A protein surface that mixes exposed hydrocarbon with charges of both signs sets an antibody a double problem: it must cover the nonpolar atoms while replacing the water it strips from the polar ones. One such surface belongs to a DUF6036 domain-containing protein from Myxococcota.

The target sequence was: MVNSDFSDLLATFNAHAVEYLVVGAHALAAHGHVRATKDMDVWVRPSAENSTRVLRALAAFGAPLQDLCADDLAGPGLIFQIGVAPVRIDVITAIDGVAFSDAWLDRVEANLGGILVPVLSRHYLIVNKKASGRLQDLADVEWLVKNAR

The starting binder, an antibody Fv numbered sequentially along each chain, was: VH: DVQLQESGPSLVKPSQTLSLTCSVTGDSVSRYRWSWIRKFPGNRLEYMGYVDKNGKTGYNPSLKSRISITRDTSKNQYYLDLNSVTTEDTATYYCANNNLDYWGQGTLVTVSA VL: DIVLTQSPATLSVTPGNSVSLSCRASQSVYDELHWYQQKSHESPRLLIKYADTLESGIPSRFSGSGSGTDFTLSINSVETEDFGMYFCQQGLFKLKTFGGGTKLEIK

This is the structural model for those sequences.
């Protein structure tokens, strides 16, 4: 189930040619492992050019930018949160165990809320969740391995 | 709806520390990055530095040994200290938000013996 | 550090004519270039953000163009209230930079 704010943000990223990947629970759902979630995790390419596109897209979306500039998005390890639980979007510049350029080459398209978006591949979901290693992550890995189709 | 207001002395003697306060209303100092800027008599603008939501700072390299920006989140204020001033520090001082779309009214500080 | 060079330093214009102000960056700032107006005894006012996007409440006679290192602010049919200082500002880094300014004055 996709909140309209989530699809609106991603449509805005598409309109601004932002390079990003949907990761986390919504990526799992795109691969057939649907479970309840309120958060959207969006991984953006941490480069100078892409960061300016992200910032302009966030401005067009209406996100509060009072603690963000393009340089912040160009390095790994940033989490920029839009909204609060239970409806939160995290724009992030790194995930555990995976380089953006590698994941980008293996990306898959999925329909989220009526728009086509790039999603972290099944392979890199497994790599990421093994690297994160929380109990839910390892359960997700088991599902992904067993349901390889 | 965000408002910023500078306050502090209008006259400072050479070698002293210039100290200014920015009072913020309509939003919380602890949530965002906030700036200090100054305008010299020749109409040149200089970005001086910032303090972010974690209390971390960045300073213009030309001022780094003399400048300090701090905050008091309980008073919803942030501060500028500029040490060892000279007449070349005479300027109108502004506080502003991160995006520089909200500015205070500015306060003229004259450095004179 | 990024240096922003504005030209001309002073531009004299008869009201009703159109003008263009230049800002050149020492290295690419992509579209992270913003334009400000400052009139006497006022705080700077944001006119154009991201090189080409008009700020809410700014008259449509103002427009911006450019990307990378070369940027232009255009004022179509200058009005008497437009006289004052104009600054470009790069927002790419946390430490912002301003250009030296262009003074727009009546001729």
């Amino acid at each position: 189930m996709v909140n309209s704010d989530f699809s609106d943000l991603l449509a805005t990223f598409n309109a601004h040619a932002v390079e990003y990947l949907v990761v986390g629970a919504h990526a799992l759902a795109a691969h057939g492992h649907v479970r309840a979630t309120k958060d959207m995790d969006v991984w953006v390419r941490p480069s100078a050019e892409n960061s300016t596109r992200v910032l302009r897209a966030l401005a067009a979306f209406g996100a509060p930018l009072q603690d963000l500039c393009a340089d912040d998005l160009a390095g790994p390890g940033l989490i920029f949160q839009i909204g609060v639980a239970p409806v939160r979007i995290d724009v992030i510049t790194a995930i555990d165990g995976v380089a953006f350029s590698d994941a980008w080459l293996d990306r898959v398209e999925a329909n989220l809320g009526g728009i086509l978006v790039p999603v972290l591949s099944r392979h890199y979901l497994i790599v990421n969740k093994k690297a994160s290693g929380r109990l839910q992550d390892l359960a997700d890995v088991e599902w992904l391995v067993k349901n390889a189709r | 709806d965000v408002q910023l207001q500078e306050s502090g002395p209008s006259l400072v003697k050479p070698s002293q520390t210039l100290s200014l306060t920015c009072s913020v209303t309509g939003d919380s100092v602890s949530r965002y990055r906030w700036s200090w800027i100054r305008k010299f008599p020749g109409n040149r603008l200089e970005y001086m530095g910032y303090v972010d939501k974690n209390g971390k700072t960045g300073y213009n390299p030309s001022l780094k040994s003399r400048i300090s920006i701090t905050r008091d989140t309980s008073k919803n204020q942030y501060y500028l200290d500029l040490n060892s001033v000279t007449t070349e520090d005479t300027a109108t001082y502004y506080c502003a938000n991160n995006n520089l779309d909200y500015w205070g009214q500015g306060t003229l500080v004259t450095v004179s013996a | 550090d990024i240096v922003l060079t504005q030209s001309p330093a002073t531009l004299s214009v008869t009201p009703g004519n159109s003008v263009s102000l230049s800002c050149r960056a020492s290295q690419s700032v992509y579209d992270e270039l913003h334009w400000y107006q400052q009139k006497s005894h006022e705080s700077p006012r944001l006119l154009i953000k991201y090189a080409d996007t008009l700020e809410s409440g700014i008259p449509s006679r103002f427009s911006g163009s450019g990307s990378g290192t070369d940027f232009t602010l255009s004022i179509n049919s200058v009005e008497t209230e437009d006289f004052g200082m104009y600054f470009c500002q790069q927002g790419l880094f946390k430490l912002k930079t301003f250009g030296g300014g262009t003074k727009l004055e009546i001729k």

Every structure and change in binding described here was computed, and none was checked by experiment.

The light chain lay against a target helix bearing Ala48, Glu49, Thr52, Leu55, Arg56 and Ala59, and also reached the target's acidic pair, Asp71 and Asp72. The heavy chain mainly held the intervening target loop, from Leu65 to Leu68. Below, binder residues are marked heavy or light.

The first step changed light Tyr30 to Ala. The tyrosine had rested against target Ala48, Glu49 and Thr52. Predicted binding after this swap was sharply reduced, and the starting design remained the running best. The variant could not be placed reliably on the target, probably because a methyl group could not cover the stretch of helix that the ring had spanned.

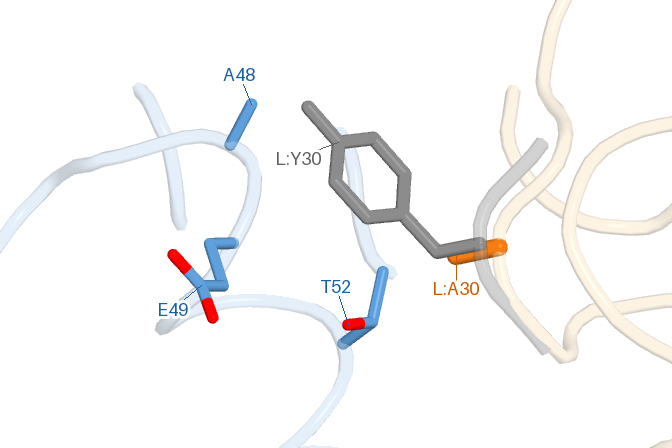
Light Tyr30 to Ala is shown with the old side chain in gray, the new one in orange, and target Ala48, Glu49 and Thr52 in blue. The close-ups each come from a single predicted structure, whose polar contacts are dashed; the text counts only contacts that most of the models share.

The second step combined heavy Lys53 to His, light Glu32 to Tyr and light Asp52 to Lys. The lysine had formed a salt bridge with target Asp67, the glutamate had touched target Thr52 and Ala70, and the aspartate had paired with target Arg56. Against the running best, the computed outcome was a large loss, and the swaps were dropped. No dependable binding geometry emerged. A positive charge facing the target arginine was a plausible cause, though its effect could not be separated from the others.

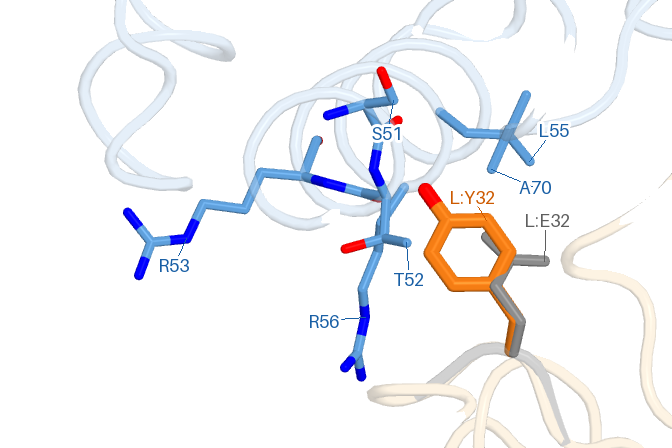
Light Glu32 to Tyr is overlaid on the earlier pose, near target Thr52, Leu55, Arg56 and Ala70.

The third step changed light Tyr50 to Trp, where the phenol ring had lain against target Leu55, Arg56 and Ala59. Introducing tryptophan raised the predicted affinity, and this variant became the running best. The indole contacted target Arg56 and Ala59. Elsewhere, heavy Arg33 gained a hydrogen bond to the backbone of target Asp67, while heavy Lys53 lost its salt bridge to that residue. A broader, more electron-rich ring may have made a better partner for the target arginine.

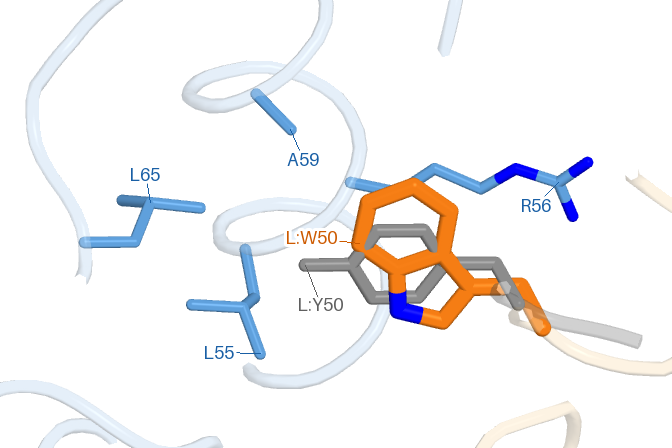
Light Tyr50 to Trp is shown with target Leu55, Arg56, Ala59 and Leu65.

The fourth step changed heavy Asp52 to Arg in the second heavy-chain loop, where the aspartate had only grazed target Asp67. When the swap was modeled, the complex was strongly destabilized, so the aspartate stayed. Yet the arginine lay against target Asp67, formed a salt bridge with it and hydrogen-bonded to its backbone. These contacts did not explain the loss. Crowding another cation near heavy Arg33 and heavy Lys53 may have cost more than they returned.

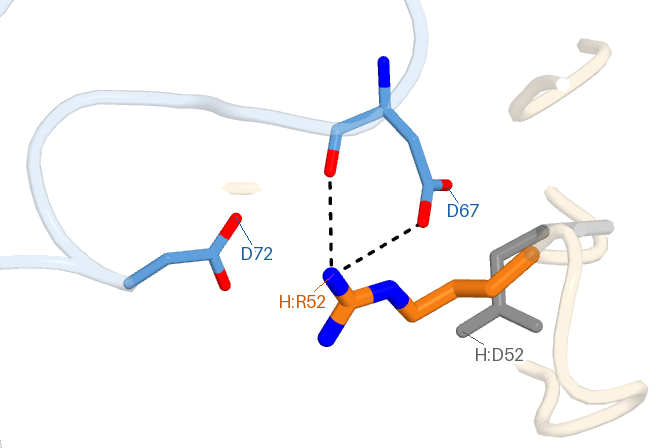
Heavy Asp52 to Arg is shown with target Asp67 and Asp72.

The fifth step changed heavy Asn99 to Leu in the third heavy-chain loop. The asparagine had made only marginal contact with target Leu65 and Gln66. Binding after the swap was predicted to improve, and the leucine joined light Trp50 in the running best. It settled against target Leu65, suggesting that an underused polar group had given way to a useful hydrophobic contact.

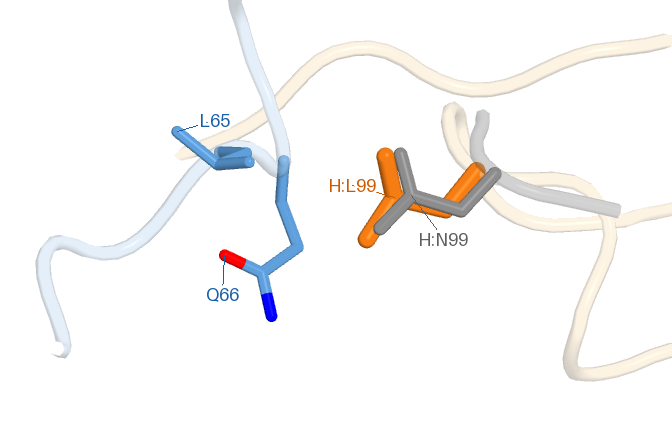
Heavy Asn99 to Leu is shown beside target Leu65 and Gln66.

The sixth step brought together heavy Lys53 to Arg, light Asp31 to Leu and light Lys94 to Asn. Heavy Lys53 had contacted target Asp67, and light Asp31 had paired with target Arg56. Light Lys94 had touched target Cys69 while bridging to target Asp71 and Asp72. The predicted outcome was a large loss relative to the running best, which was retained. The model found no trustworthy pose. Removing charged partners from two separate parts of the site probably contributed.

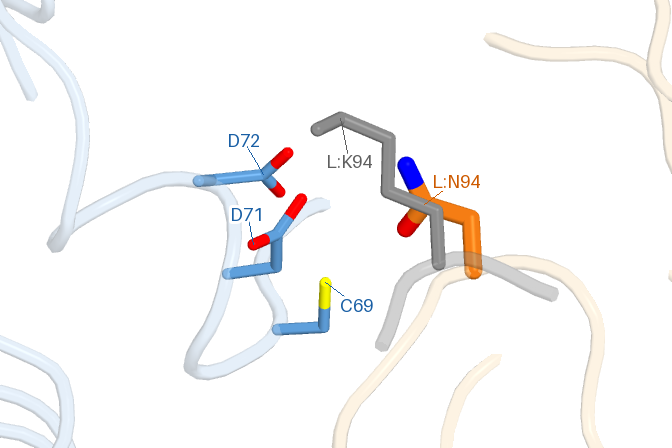
Light Lys94 to Asn is shown with target Cys69, Asp71 and Asp72.

The seventh step changed heavy Asp52 to Leu, light Tyr30 to Gly and light Phe93 to Trp. The old residues had, respectively, brushed target Asp67, covered the start of the target helix and leaned on target Asp71. Introducing the three swaps greatly lowered the expected affinity, and none was kept. The binder's placement became uncertain. Given the first step, losing the tyrosine ring could have been enough, so little could be concluded about the other swaps.

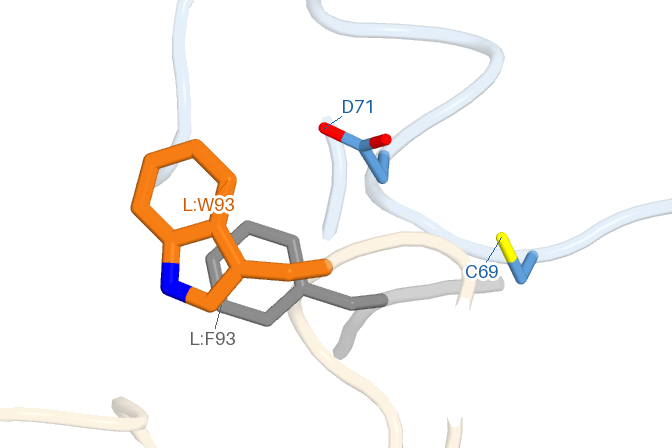
Light Phe93 to Trp is superimposed on the earlier pose, beside target Cys69 and Asp71.

The eighth step combined heavy Asn98 to Asp, light Tyr30 to Met and light Asp52 to Pro. The asparagine had hydrogen-bonded to the backbone of target Leu65 and Leu68, the tyrosine had covered target Ala48, Glu49 and Thr52, and the aspartate had paired with target Arg56. The modeled complex was severely destabilized, and the running best stood. No reliable contacts could be assigned, but each swap had a possible cost. A carboxylate cannot donate hydrogen bonds as an amide does, methionine lacks a flat face, and proline offers no charge.

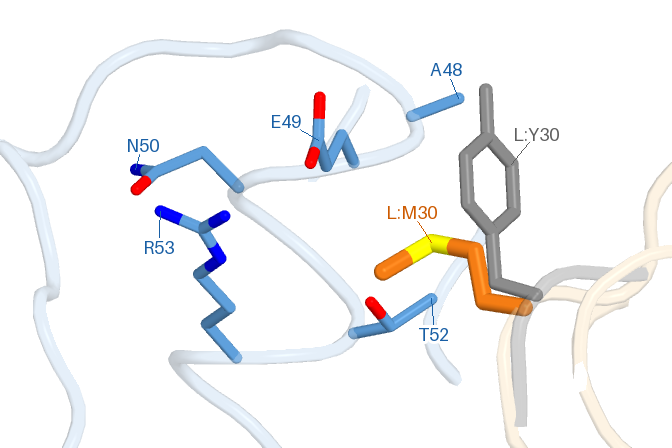
Light Tyr30 to Met is overlaid on the earlier pose, near target Ala48, Glu49 and Thr52.

The ninth step changed heavy Tyr32 to Thr in the first heavy-chain loop, where the ring had pressed against target Gln66. Computed binding after the swap was much reduced, and the tyrosine was retained. The variant had no well-defined position on the target. A short, branched threonine probably could not reach or shelter the glutamine as the ring had.

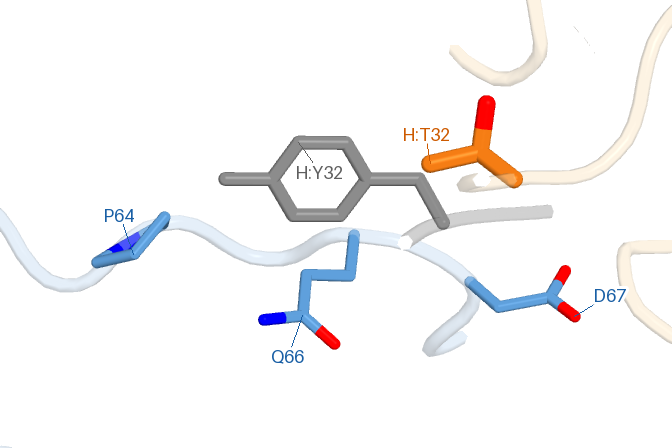
Heavy Tyr32 to Thr is shown with target Pro64, Gln66 and Asp67.

The tenth step changed light Glu32 to Leu, light Phe93 to Lys and light Lys96 to Arg. The glutamate had met target Thr52 and Ala70, the phenylalanine had lain on target Asp71, and the lysine had skimmed target Cys69. Compared with the running best, the predicted outcome was a gain, and all three swaps were carried forward. The leucine contacted target Thr52 and Leu55, the new lysine stayed against target Asp71, and the arginine remained peripheral. Neighboring light Lys94 added packing and a backbone hydrogen bond with target Asp71. Hydrocarbon against the helix and positive charge near the acidic pair were both plausible benefits, but neither was tested alone.

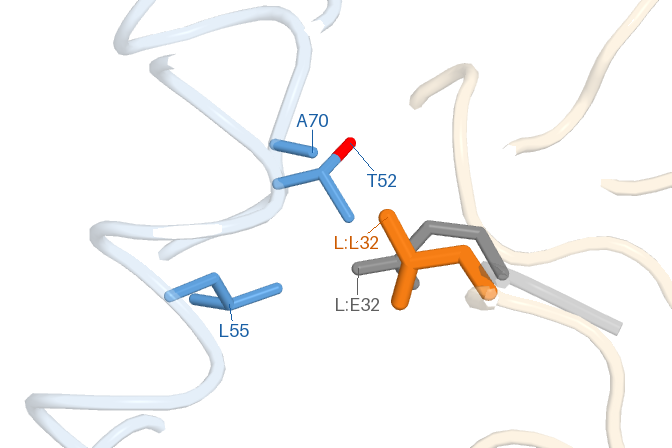
Light Glu32 to Leu is shown with target Thr52, Leu55 and Ala70.

The eleventh step combined heavy Asp52 to Asn, heavy Leu99 to Met and light Asp52 to Glu. These positions had, in turn, grazed target Asp67, touched target Leu65 and paired with target Arg56. Introducing the swaps lowered the predicted affinity, and they were set aside. The methionine kept contact with target Leu65 and added packing and a backbone hydrogen bond with target Gln66, while the asparagine remained marginal. The glutamate found no stable partner, and light Thr53 lost its hydrogen bond to target Arg56. The looser hold on that arginine was a likely cause, suggesting that an acid's reach mattered along with its charge.

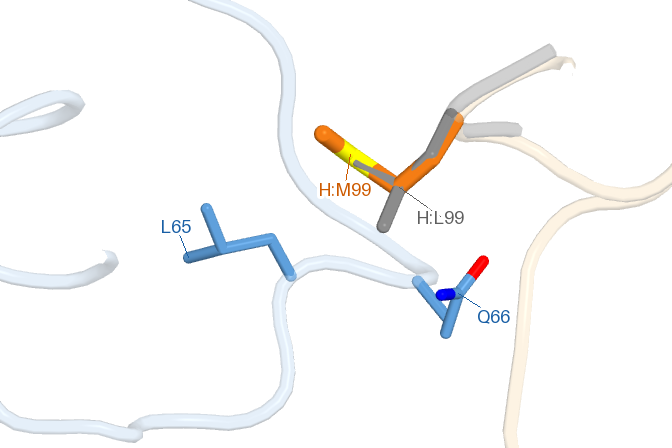
Heavy Leu99 to Met is shown beside target Leu65 and Gln66.

The twelfth step changed heavy Asn98 to Leu, light Asp31 to Trp and light Trp50 to Gln. The asparagine had held the target loop's backbone, the aspartate had paired with target Arg56, and the indole by then rested on target Leu55 and Arg56. When these swaps were modeled, the complex was greatly destabilized, leaving the running best in place. Light Trp31 lay against target Thr52 and Arg56 but could form no salt bridge, and light Gln50 scarcely reached the arginine. Heavy Leu98 only brushed target Asp67. Heavy Tyr32, Arg33 and Lys53 all lost interactions with the target loop, although heavy Lys53 and Leu99 gained others with target Asp67. The damage appeared to involve both loop and helix.

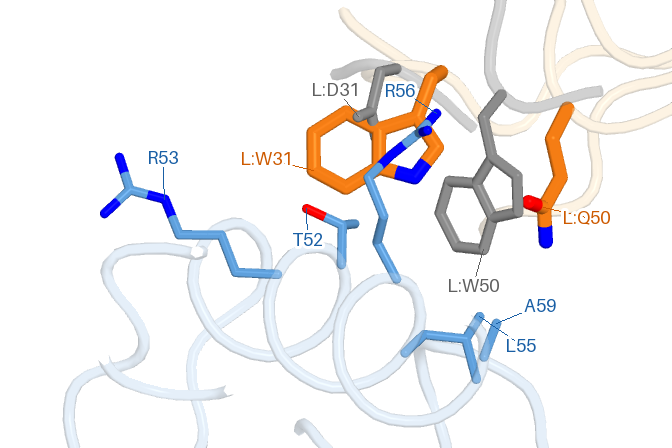
Light Asp31 to Trp and light Trp50 to Gln are shown with target Thr52, Leu55, Arg56 and Ala59.

The thirteenth step changed light Tyr30 to Phe, over target Ala48, Glu49 and Thr52. Predicted binding after the swap was essentially unchanged, and the running best kept its tyrosine. Phenylalanine touched the same residues. Taken with the alanine result, this implied that the ring did the work and the hydroxyl added little.

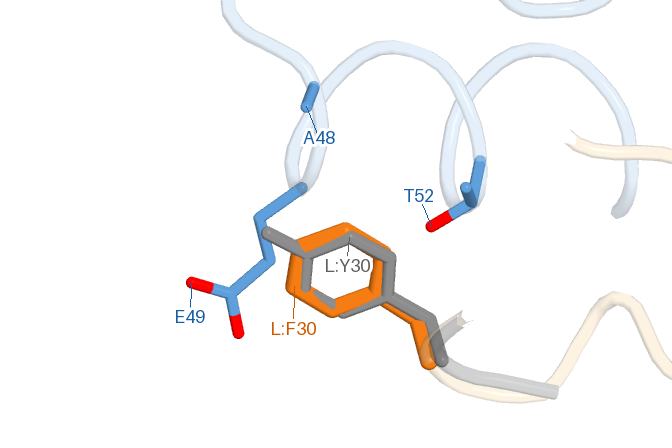
Light Tyr30 to Phe is shown against target Ala48, Glu49 and Thr52.

The fourteenth step combined heavy Tyr32 to His, light Leu92 to Tyr and light Lys94 to Gln. The tyrosine had contacted target Gln66, the leucine had shared a backbone hydrogen bond with target Asp71, and the lysine had formed salt bridges with target Asp71 and Asp72. The computed outcome was a large loss against the running best, and the swaps were discarded. Histidine still touched target Gln66, and the new tyrosine preserved the backbone bond while reaching target Ala48, Thr52 and Ala70. The glutamine, however, contacted only target Cys69, and light Thr53 lost its bond to target Arg56. As in the sixth step, removing the lysine's charge was a likely contributor.

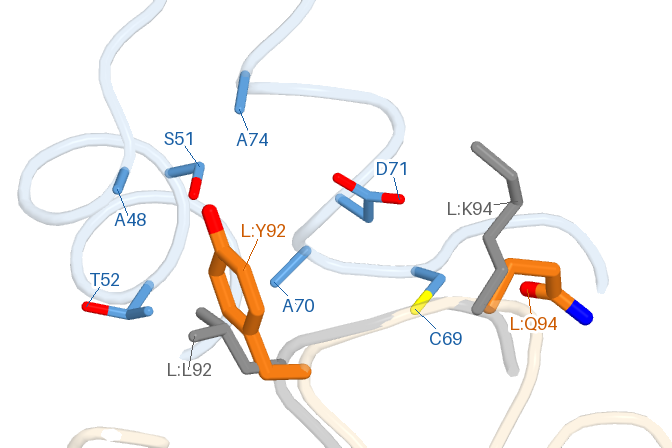
Light Leu92 to Tyr and light Lys94 to Gln are shown with target Ala48, Thr52, Cys69, Ala70 and Asp71.

The fifteenth step changed heavy Asp52 to Ser, at the fringe of target Asp67. Introducing serine left the predicted affinity about the same, and the swap was not adopted. The contact remained slight, while light Leu32 lost its contact with target Leu55. The acid thus seemed dispensable here, and the earlier loss with arginine more likely reflected added bulk or positive charge.

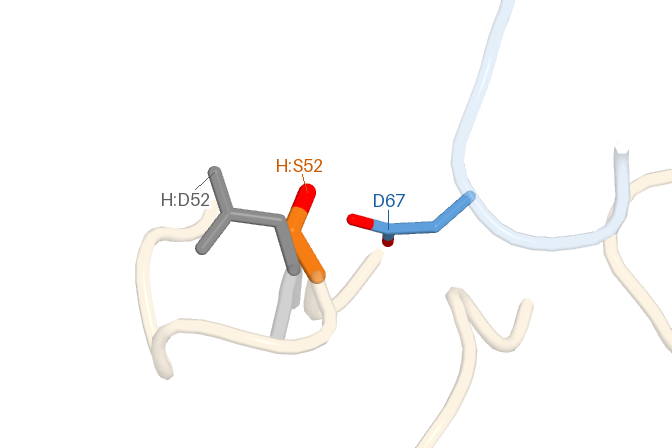
Heavy Asp52 to Ser is shown beside target Asp67.

The best design overall came from the tenth step and was predicted to bind far better than the start. It carried heavy Asn99 to Leu and, in the light chain, Glu32 to Leu, Tyr50 to Trp, Phe93 to Lys and Lys96 to Arg. Its interface was modeled with confidence.

Its sequence was: VH: DVQLQESGPSLVKPSQTLSLTCSVTGDSVSRYRWSWIRKFPGNRLEYMGYVDKNGKTGYNPSLKSRISITRDTSKNQYYLDLNSVTTEDTATYYCANNLLDYWGQGTLVTVSA VL: DIVLTQSPATLSVTPGNSVSLSCRASQSVYDLLHWYQQKSHESPRLLIKWADTLESGIPSRFSGSGSGTDFTLSINSVETEDFGMYFCQQGLKKLRTFGGGTKLEIK

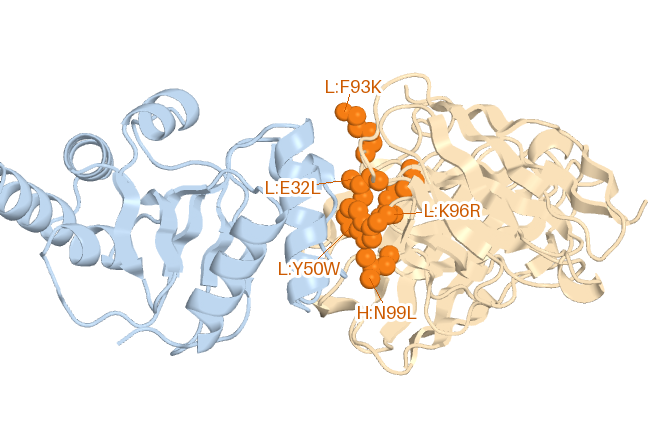
The whole final complex is shown with the target in pale blue, the binder in pale orange and the side chains that differ from the start as orange spheres.

Along the target helix, the predictions favored an aromatic ring at light 30 and tryptophan at light 50, with light Asp31, Asp52 and Thr53 surrounding target Arg56. At the target loop, they favored the ring of heavy Tyr32, the hydrogen bonds of heavy Arg33 and Asn98, and a leucine at heavy 99 against target Leu65. The target's acidic pair appeared to need the charge of light Lys94, while light Leu32, Lys93 and Arg96 were supported only as a group. The predictions argued most directly against small side chains at light 30 or heavy 32 and against arginine at heavy 52. The combined swaps also cautioned against giving up well-placed salt bridges and hydrogen bonds, even in exchange for more packing.